Scientist: The target is an Imm1 family immunity protein from Actinokineospora: MTNPPQSVYSLDSLDGDPAPVLEALRNRAADQARVDSRSGTVWWLDDVSPDHDRCLIVGVRGEVGVLVWDDEDTGSCIPEHGLNTTDVDYFTVTGDHYPQQPGREVPVDQVIEAAREFVATRRRPSNIRWISDTRPRG

The starting nanobody, numbered sequentially like the target, is: EVQLVESGGGLVQAGESLRLSCAASGSLSGIVGMGWYRQPPGKQREGVAAITSDDHASYAESVKGRFAISKANAKNTVYLQMNSLRPEDTAVYYCKVMIVFRRYWGQGTQVTVSS

Predicted starting complex, target first:
Amino acid sequence: MTNPPQSVYSLDSLDGDPAPVLEALRNRAADQARVDSRSGTVWWLDDVSPDHDRCLIVGVRGEVGVLVWDDEDTGSCIPEHGLNTTDVDYFTVTGDHYPQQPGREVPVDQVIEAAREFVATRRRPSNIRWISDTRPRG
Amino acid sequence: EVQLVESGGGLVQAGESLRLSCAASGSLSGIVGMGWYRQPPGKQREGVAAITSDDHASYAESVKGRFAISKANAKNTVYLQMNSLRPEDTAVYYCKVMIVFRRYWGQGTQVTVSS
């Protein structure tokens, strides 16, 4: 039985193995290298337990992608020097639309490494510098 | 918007059981998890149990083996089965629904366990 495409990965279900997430990210990046990169694909990596509620949002749009860190205790964070200056259209693998506010895009290799680190360690990725984001979510 | 309605609380004797329900309504696409939290008298709110959208359940150490979280996706409802209740379980119990980017809290249901 093959797994259906997923928009949300639970770190508990991954159990420290980033391979399913990395495969999804890399396959989407490879597909987009052949076509127009006007929109991206987004996923959630969730780490939810009674003690914490945090999420790394990851996305891929050609040679860039998104990173957002949400943590119940410390709030929402984005990359210090995110590349996009306007909203950019991102969609889940099932077609749901989640536009990404300015300041969220980084080079795609940084997205892949951040996802690997978070799944393996359950800690906020250290490969980028984070700043607080107090903007309302839409 | 999302609205949450908890039910099933009440006054019980130590050793008895209760089952809490939390029905969610509104714009529910993208649920990543649901959970139960409690606020004992005079204390901060603390986590009790959580269940992810792919059915991974987790519990606070103080309730493991006594409490069970479950969900009914067709009804958008999360349950907390509380067995072998103790006076220290006395608290207002809140449900929480976790949707991408947003968390929603219910208004709470009182559970009182007398000795």

Colleague: Every structure and outcome here is a computed prediction, with no lab measurement behind it.

Scientist: Is binding preserved, improved or reduced following M98K in CDR3?

Colleague: Improved, in the prediction. Methionine rests against target V48 and D53, whereas lysine forms salt bridges with target D46 and D53. Binder R103 also gains a hydrogen bond to the target's D53 backbone and a salt bridge with its D70. A positive charge probably suits this acidic patch better than a neutral side chain. M98K is carried forward.

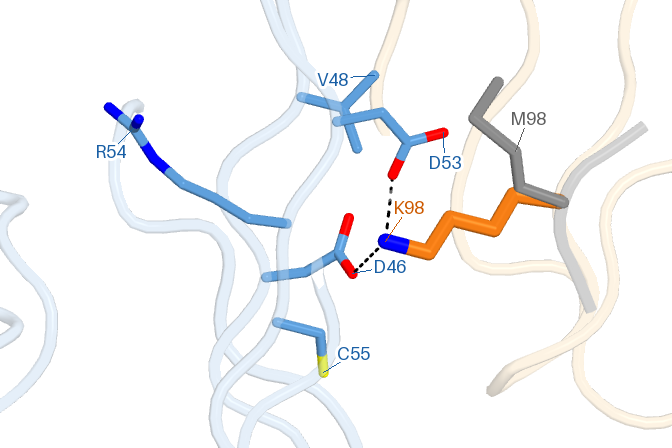
M98K near target D46, V48 and D53, with the old side chain gray, the new one orange and target residues blue. These views use one predicted model apiece and draw its polar contacts as dashes; the text goes by what most predictions agree on, which may be fewer bonds.

Scientist: Up, down or flat: binding after H56K in CDR2?

Colleague: Flat, as modelled. Histidine and lysine both lie against target D12, and the lysine forms no salt bridge. Placing a positive charge beside an acid does not guarantee that they pair. The binder keeps H56.

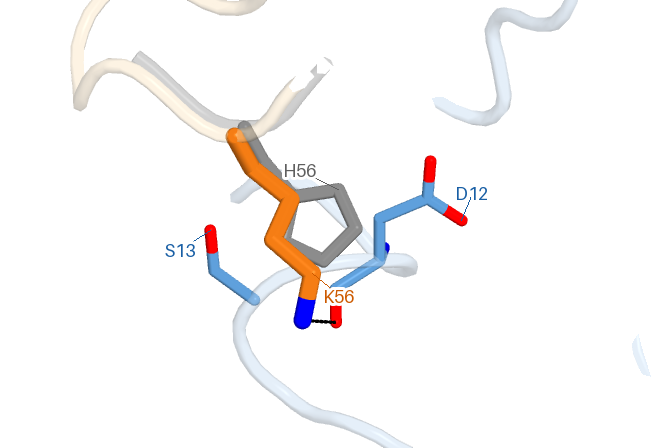
H56K beside target D12 and S13.

Scientist: After G30S in CDR1, does binding go down?

Colleague: No, it is predicted to stay level. Glycine has no lasting contact with the target, and serine only grazes target D96, apparently too little to matter. The substitution is set aside.

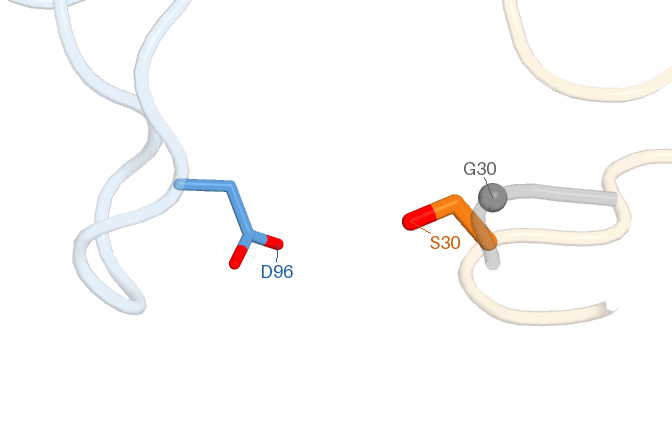
G30S beside target D96.

Scientist: What happens to binding if we go with V100P in CDR3?

Colleague: Predicted binding is roughly unchanged. Valine sits against target W44, and proline against both W44 and Y98. Proline's ring often pairs well with aromatic rings, but the added contact brings no clear gain in this mutant, so valine stays.

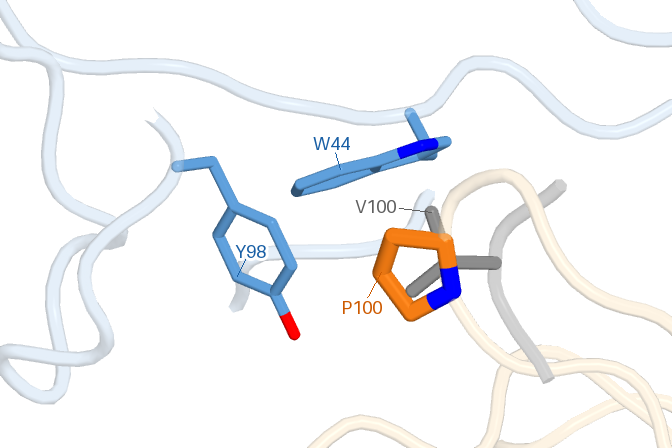
V100P with target W44 and Y98.

Scientist: Does F101W, also in CDR3, hurt binding?

Colleague: No, computed binding is essentially unchanged. Phenylalanine contacts target I57 and R137. Tryptophan contacts target W44, Y98 and R137, and its backbone hydrogen bonds to R137. The new contacts may simply make up for losing I57. The best design so far still carries only M98K.

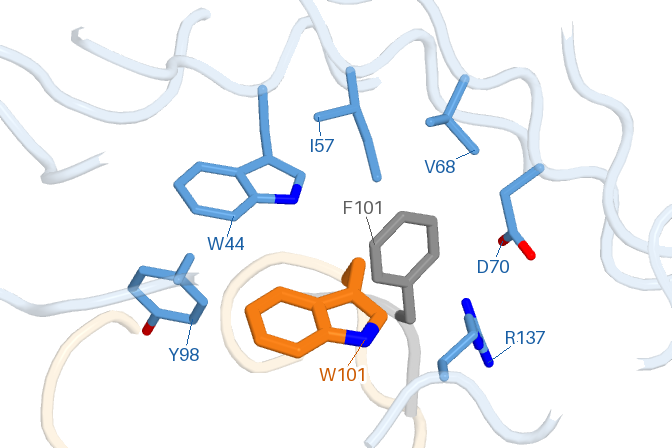
F101W among target W44, I57, Y98 and R137.

Scientist: Is binding preserved, improved or reduced following V32N/V100P?

Colleague: Improved, according to the prediction. In CDR1, valine 32 presses on target V8 and D46, while asparagine only brushes those two and W44. Proline again spans target W44 and Y98, and binder F101 gains contact with that tyrosine. Since V100P alone makes no clear difference, the gain seems to need the asparagine, by itself or with proline, though its light contacts don't explain why. Both substitutions are kept.

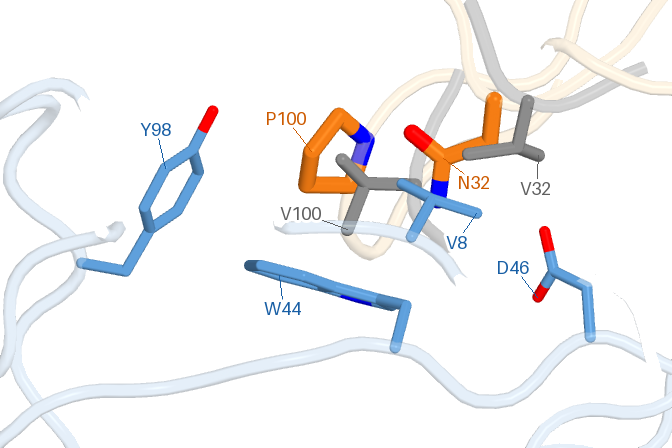
V32N/V100P with target V8, W44, D46 and Y98.

Scientist: Up, down or flat after R103I in CDR3?

Colleague: Down, and the predicted drop is large. Arginine forms salt bridges with target D53 and D70, hydrogen bonds to the D53 backbone and leans on E72. Isoleucine makes no consistent contact. Being short and nonpolar, it presumably has neither the reach nor the charge for this acidic cluster. The binder retains R103.

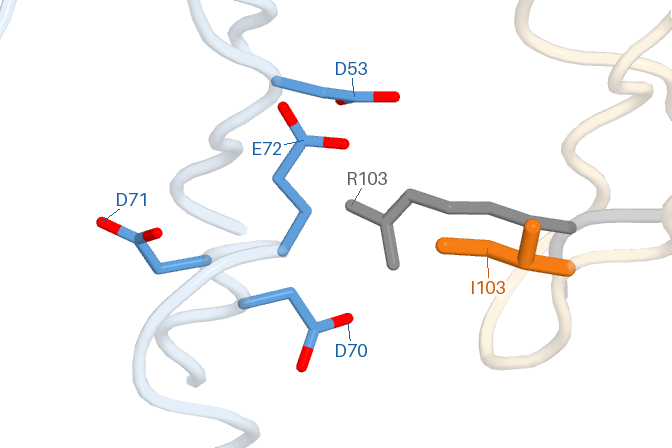
R103I near target D53, D70 and E72.

Scientist: After G33W in CDR1, does binding go down?

Colleague: No, predicted binding goes up instead. Glycine offers the target no stable contact, while tryptophan lies across target D46, V48 and D53. Binder N32 gains a hydrogen bond to target D46, although binder K98 loses its packing and salt bridge with D53. The broad ring probably fills unused space well enough to outweigh that loss. G33W joins the best design so far.

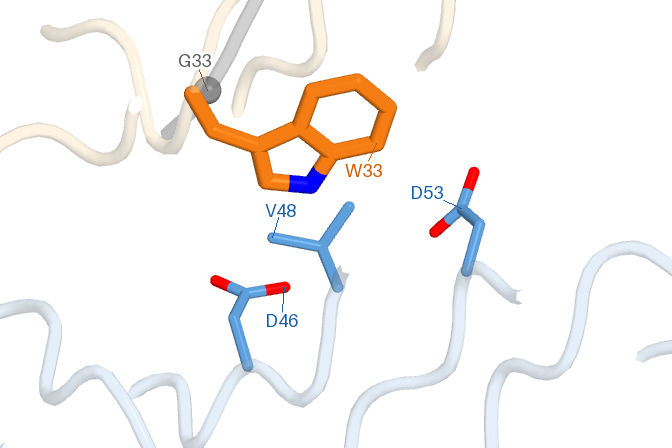
G33W with target D46, V48 and D53.

Scientist: What happens if we go with F101W on this new background?

Colleague: Very little; modelled binding is about the same. Tryptophan keeps phenylalanine's contacts with target W44, I57, Y98 and R137, and adds V68 and R104. Touching more of the target apparently offers no advantage here, so phenylalanine stays.

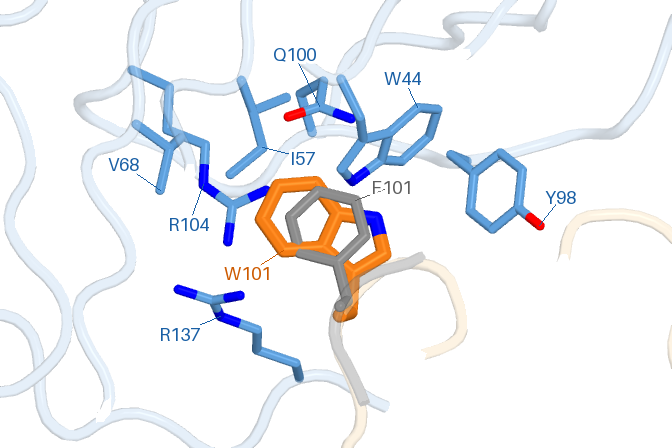
F101W among target W44, I57, V68, Y98, R104 and R137.

Scientist: Does Y59M/K98N hurt binding?

Colleague: Yes, it is predicted to hurt badly. At CDR2 position 59, tyrosine and methionine both merely skim target P50. At binder position 98, the salt bridge with target D46 gives way to a faint contact with D53. Hydrogen bonds from binder S29 to target Y98 and from binder N32 to target D46 also disappear, as does binder F101's contact with target W44. Losing the lysine is the likelier cause, but this mutant cannot separate the substitutions. Neither is kept.

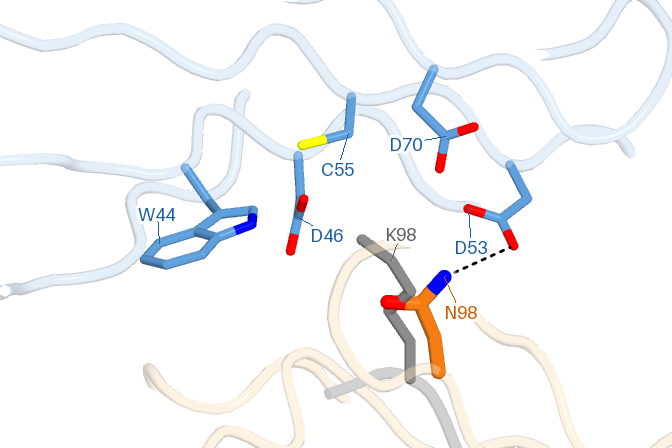
K98N near target W44, D46 and D53.

Scientist: Is binding preserved, improved or reduced following N32G?

Colleague: Greatly reduced, in the prediction. Asparagine rests on target V8 and hydrogen bonds to D46, while glycine scarcely reaches either. Binder W33 loses its contact with D46 too. Binder S29 switches its hydrogen bond from target Y98 to D96, and binder K98 regains its salt bridge with target D53, without rescuing the mutant. A side chain here may help hold CDR1 in place around target D46. Asparagine stays.

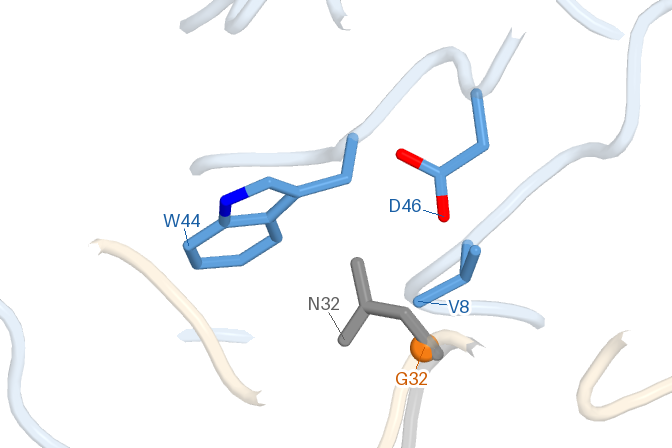
N32G with target V8, W44 and D46.

Scientist: Up, down or flat: binding after S29K/F101T?

Colleague: Up, as computed. In CDR1, serine's hydrogen bond to target Y98 is exchanged for lysine lying against target D96, without a salt bridge. In CDR3, threonine gives up phenylalanine's contacts with target W44, I57 and R137, keeps Y98 and adds G138. The backbone of binder P100 gains a hydrogen bond to target W44. The smaller residue may let CDR3 settle, or lysine may suit its acidic neighbour, but neither can be credited alone. Both are carried forward.

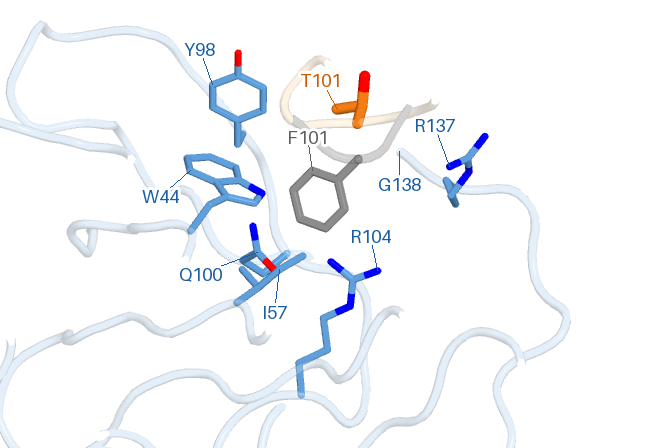
F101T among target W44, I57, Y98, R137 and G138.

Scientist: After K96Y in CDR3, does binding go down?

Colleague: Yes, predicted binding falls steeply. Lysine forms salt bridges with target D53 and E72. The tyrosine mutant cannot be placed reliably on the target, so its contacts are unknown. A bulky neutral ring cannot replace those charge pairs, which suggests that they anchor the binder. Lysine is retained.

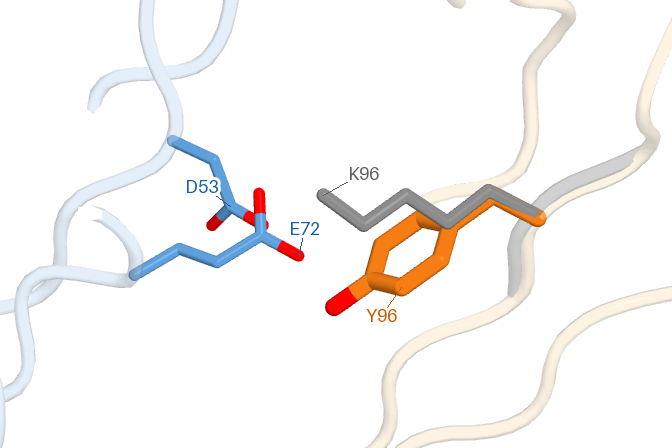
K96Y laid onto the earlier design's pose, near target D53 and E72.

Scientist: What happens to binding if we go with W33R?

Colleague: It is predicted to get much weaker. Tryptophan covers target D46, V48 and D53. Arginine still contacts D46 and V48, and even forms salt bridges with both aspartates. However, binder N32 and K98 lose their bonds to target D46, and binder framework residue A60 comes away from target P50. Arginine may compete with its neighbours for an acid that already has partners. Tryptophan stays.

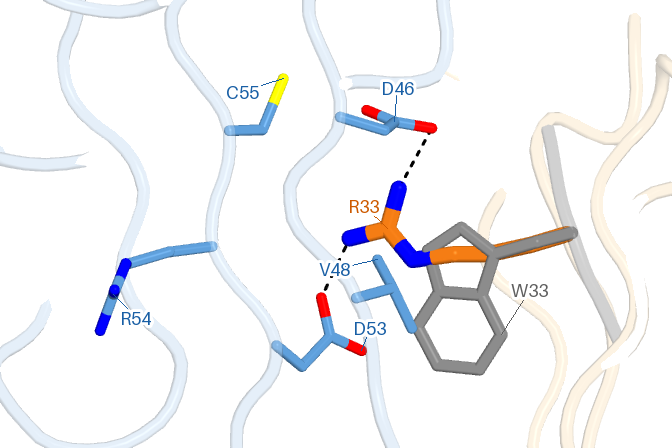
W33R with target D46, V48 and D53.

Scientist: Does Y59V hurt binding?

Colleague: No, expected binding is essentially unchanged. Valine, like tyrosine, makes only glancing contact with target P50. That tolerance supports the idea that K98N does the damage in Y59M/K98N. The substitution is not adopted.

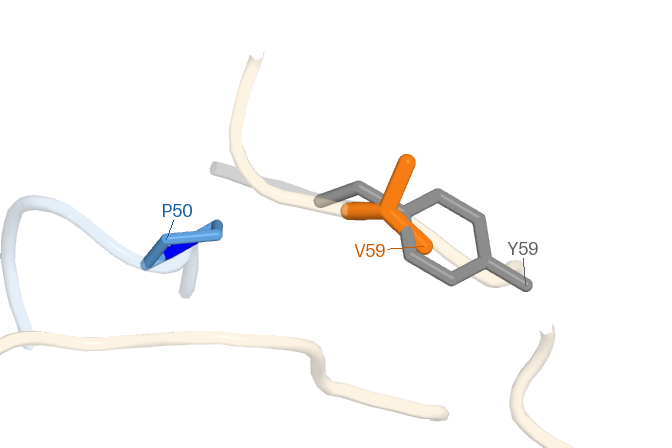
Y59V beside target P50.

Scientist: Which design is best overall?

Colleague: The one carrying S29K/V32N/G33W/M98K/V100P/F101T. It is predicted to bind far better than the starting nanobody, with a confidently modelled interface.

Its sequence is: EVQLVESGGGLVQAGESLRLSCAASGSLKGINWMGWYRQPPGKQREGVAAITSDDHASYAESVKGRFAISKANAKNTVYLQMNSLRPEDTAVYYCKVKIPTRRYWGQGTQVTVSS

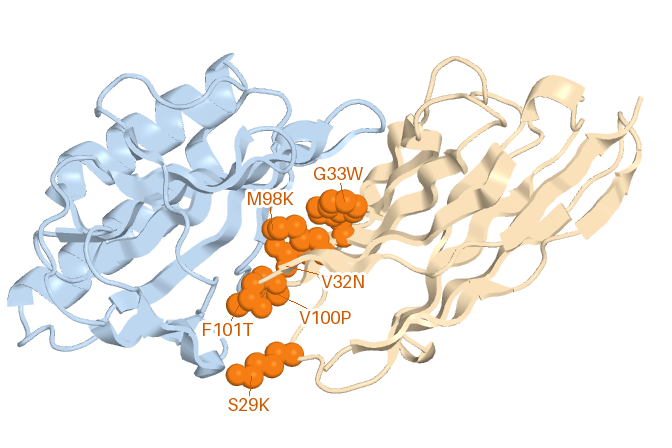
The whole final complex, with the target pale blue, the binder pale orange and side chains that differ from the start as orange spheres.

Scientist: So what does this target want from a binder?

Colleague: The predictions favor long, positive CDR3 side chains facing its acidic patch: binder K96 for target D53 and E72, K98 for target D46, and R103 for target D53 and D70. In CDR1, they favor asparagine at 32, hydrogen bonding to target D46, and a broad aromatic ring at 33, covering target D46, V48 and D53.

Around target W44 and Y98, compact residues suffice, with proline at binder position 100 and threonine at 101, though these and binder K29 show gains only in paired substitutions. In CDR2, T52 rests on target S10 and D54 hydrogen bonds to target S13, but their importance is untested.

The predictions argue against swapping the CDR3 charges for neutral residues, cutting binder position 32 down to glycine, or crowding an arginine into 33. They show little to gain from extra bulk at 101 or from the substitutions tried at binder positions 30, 56 and 59.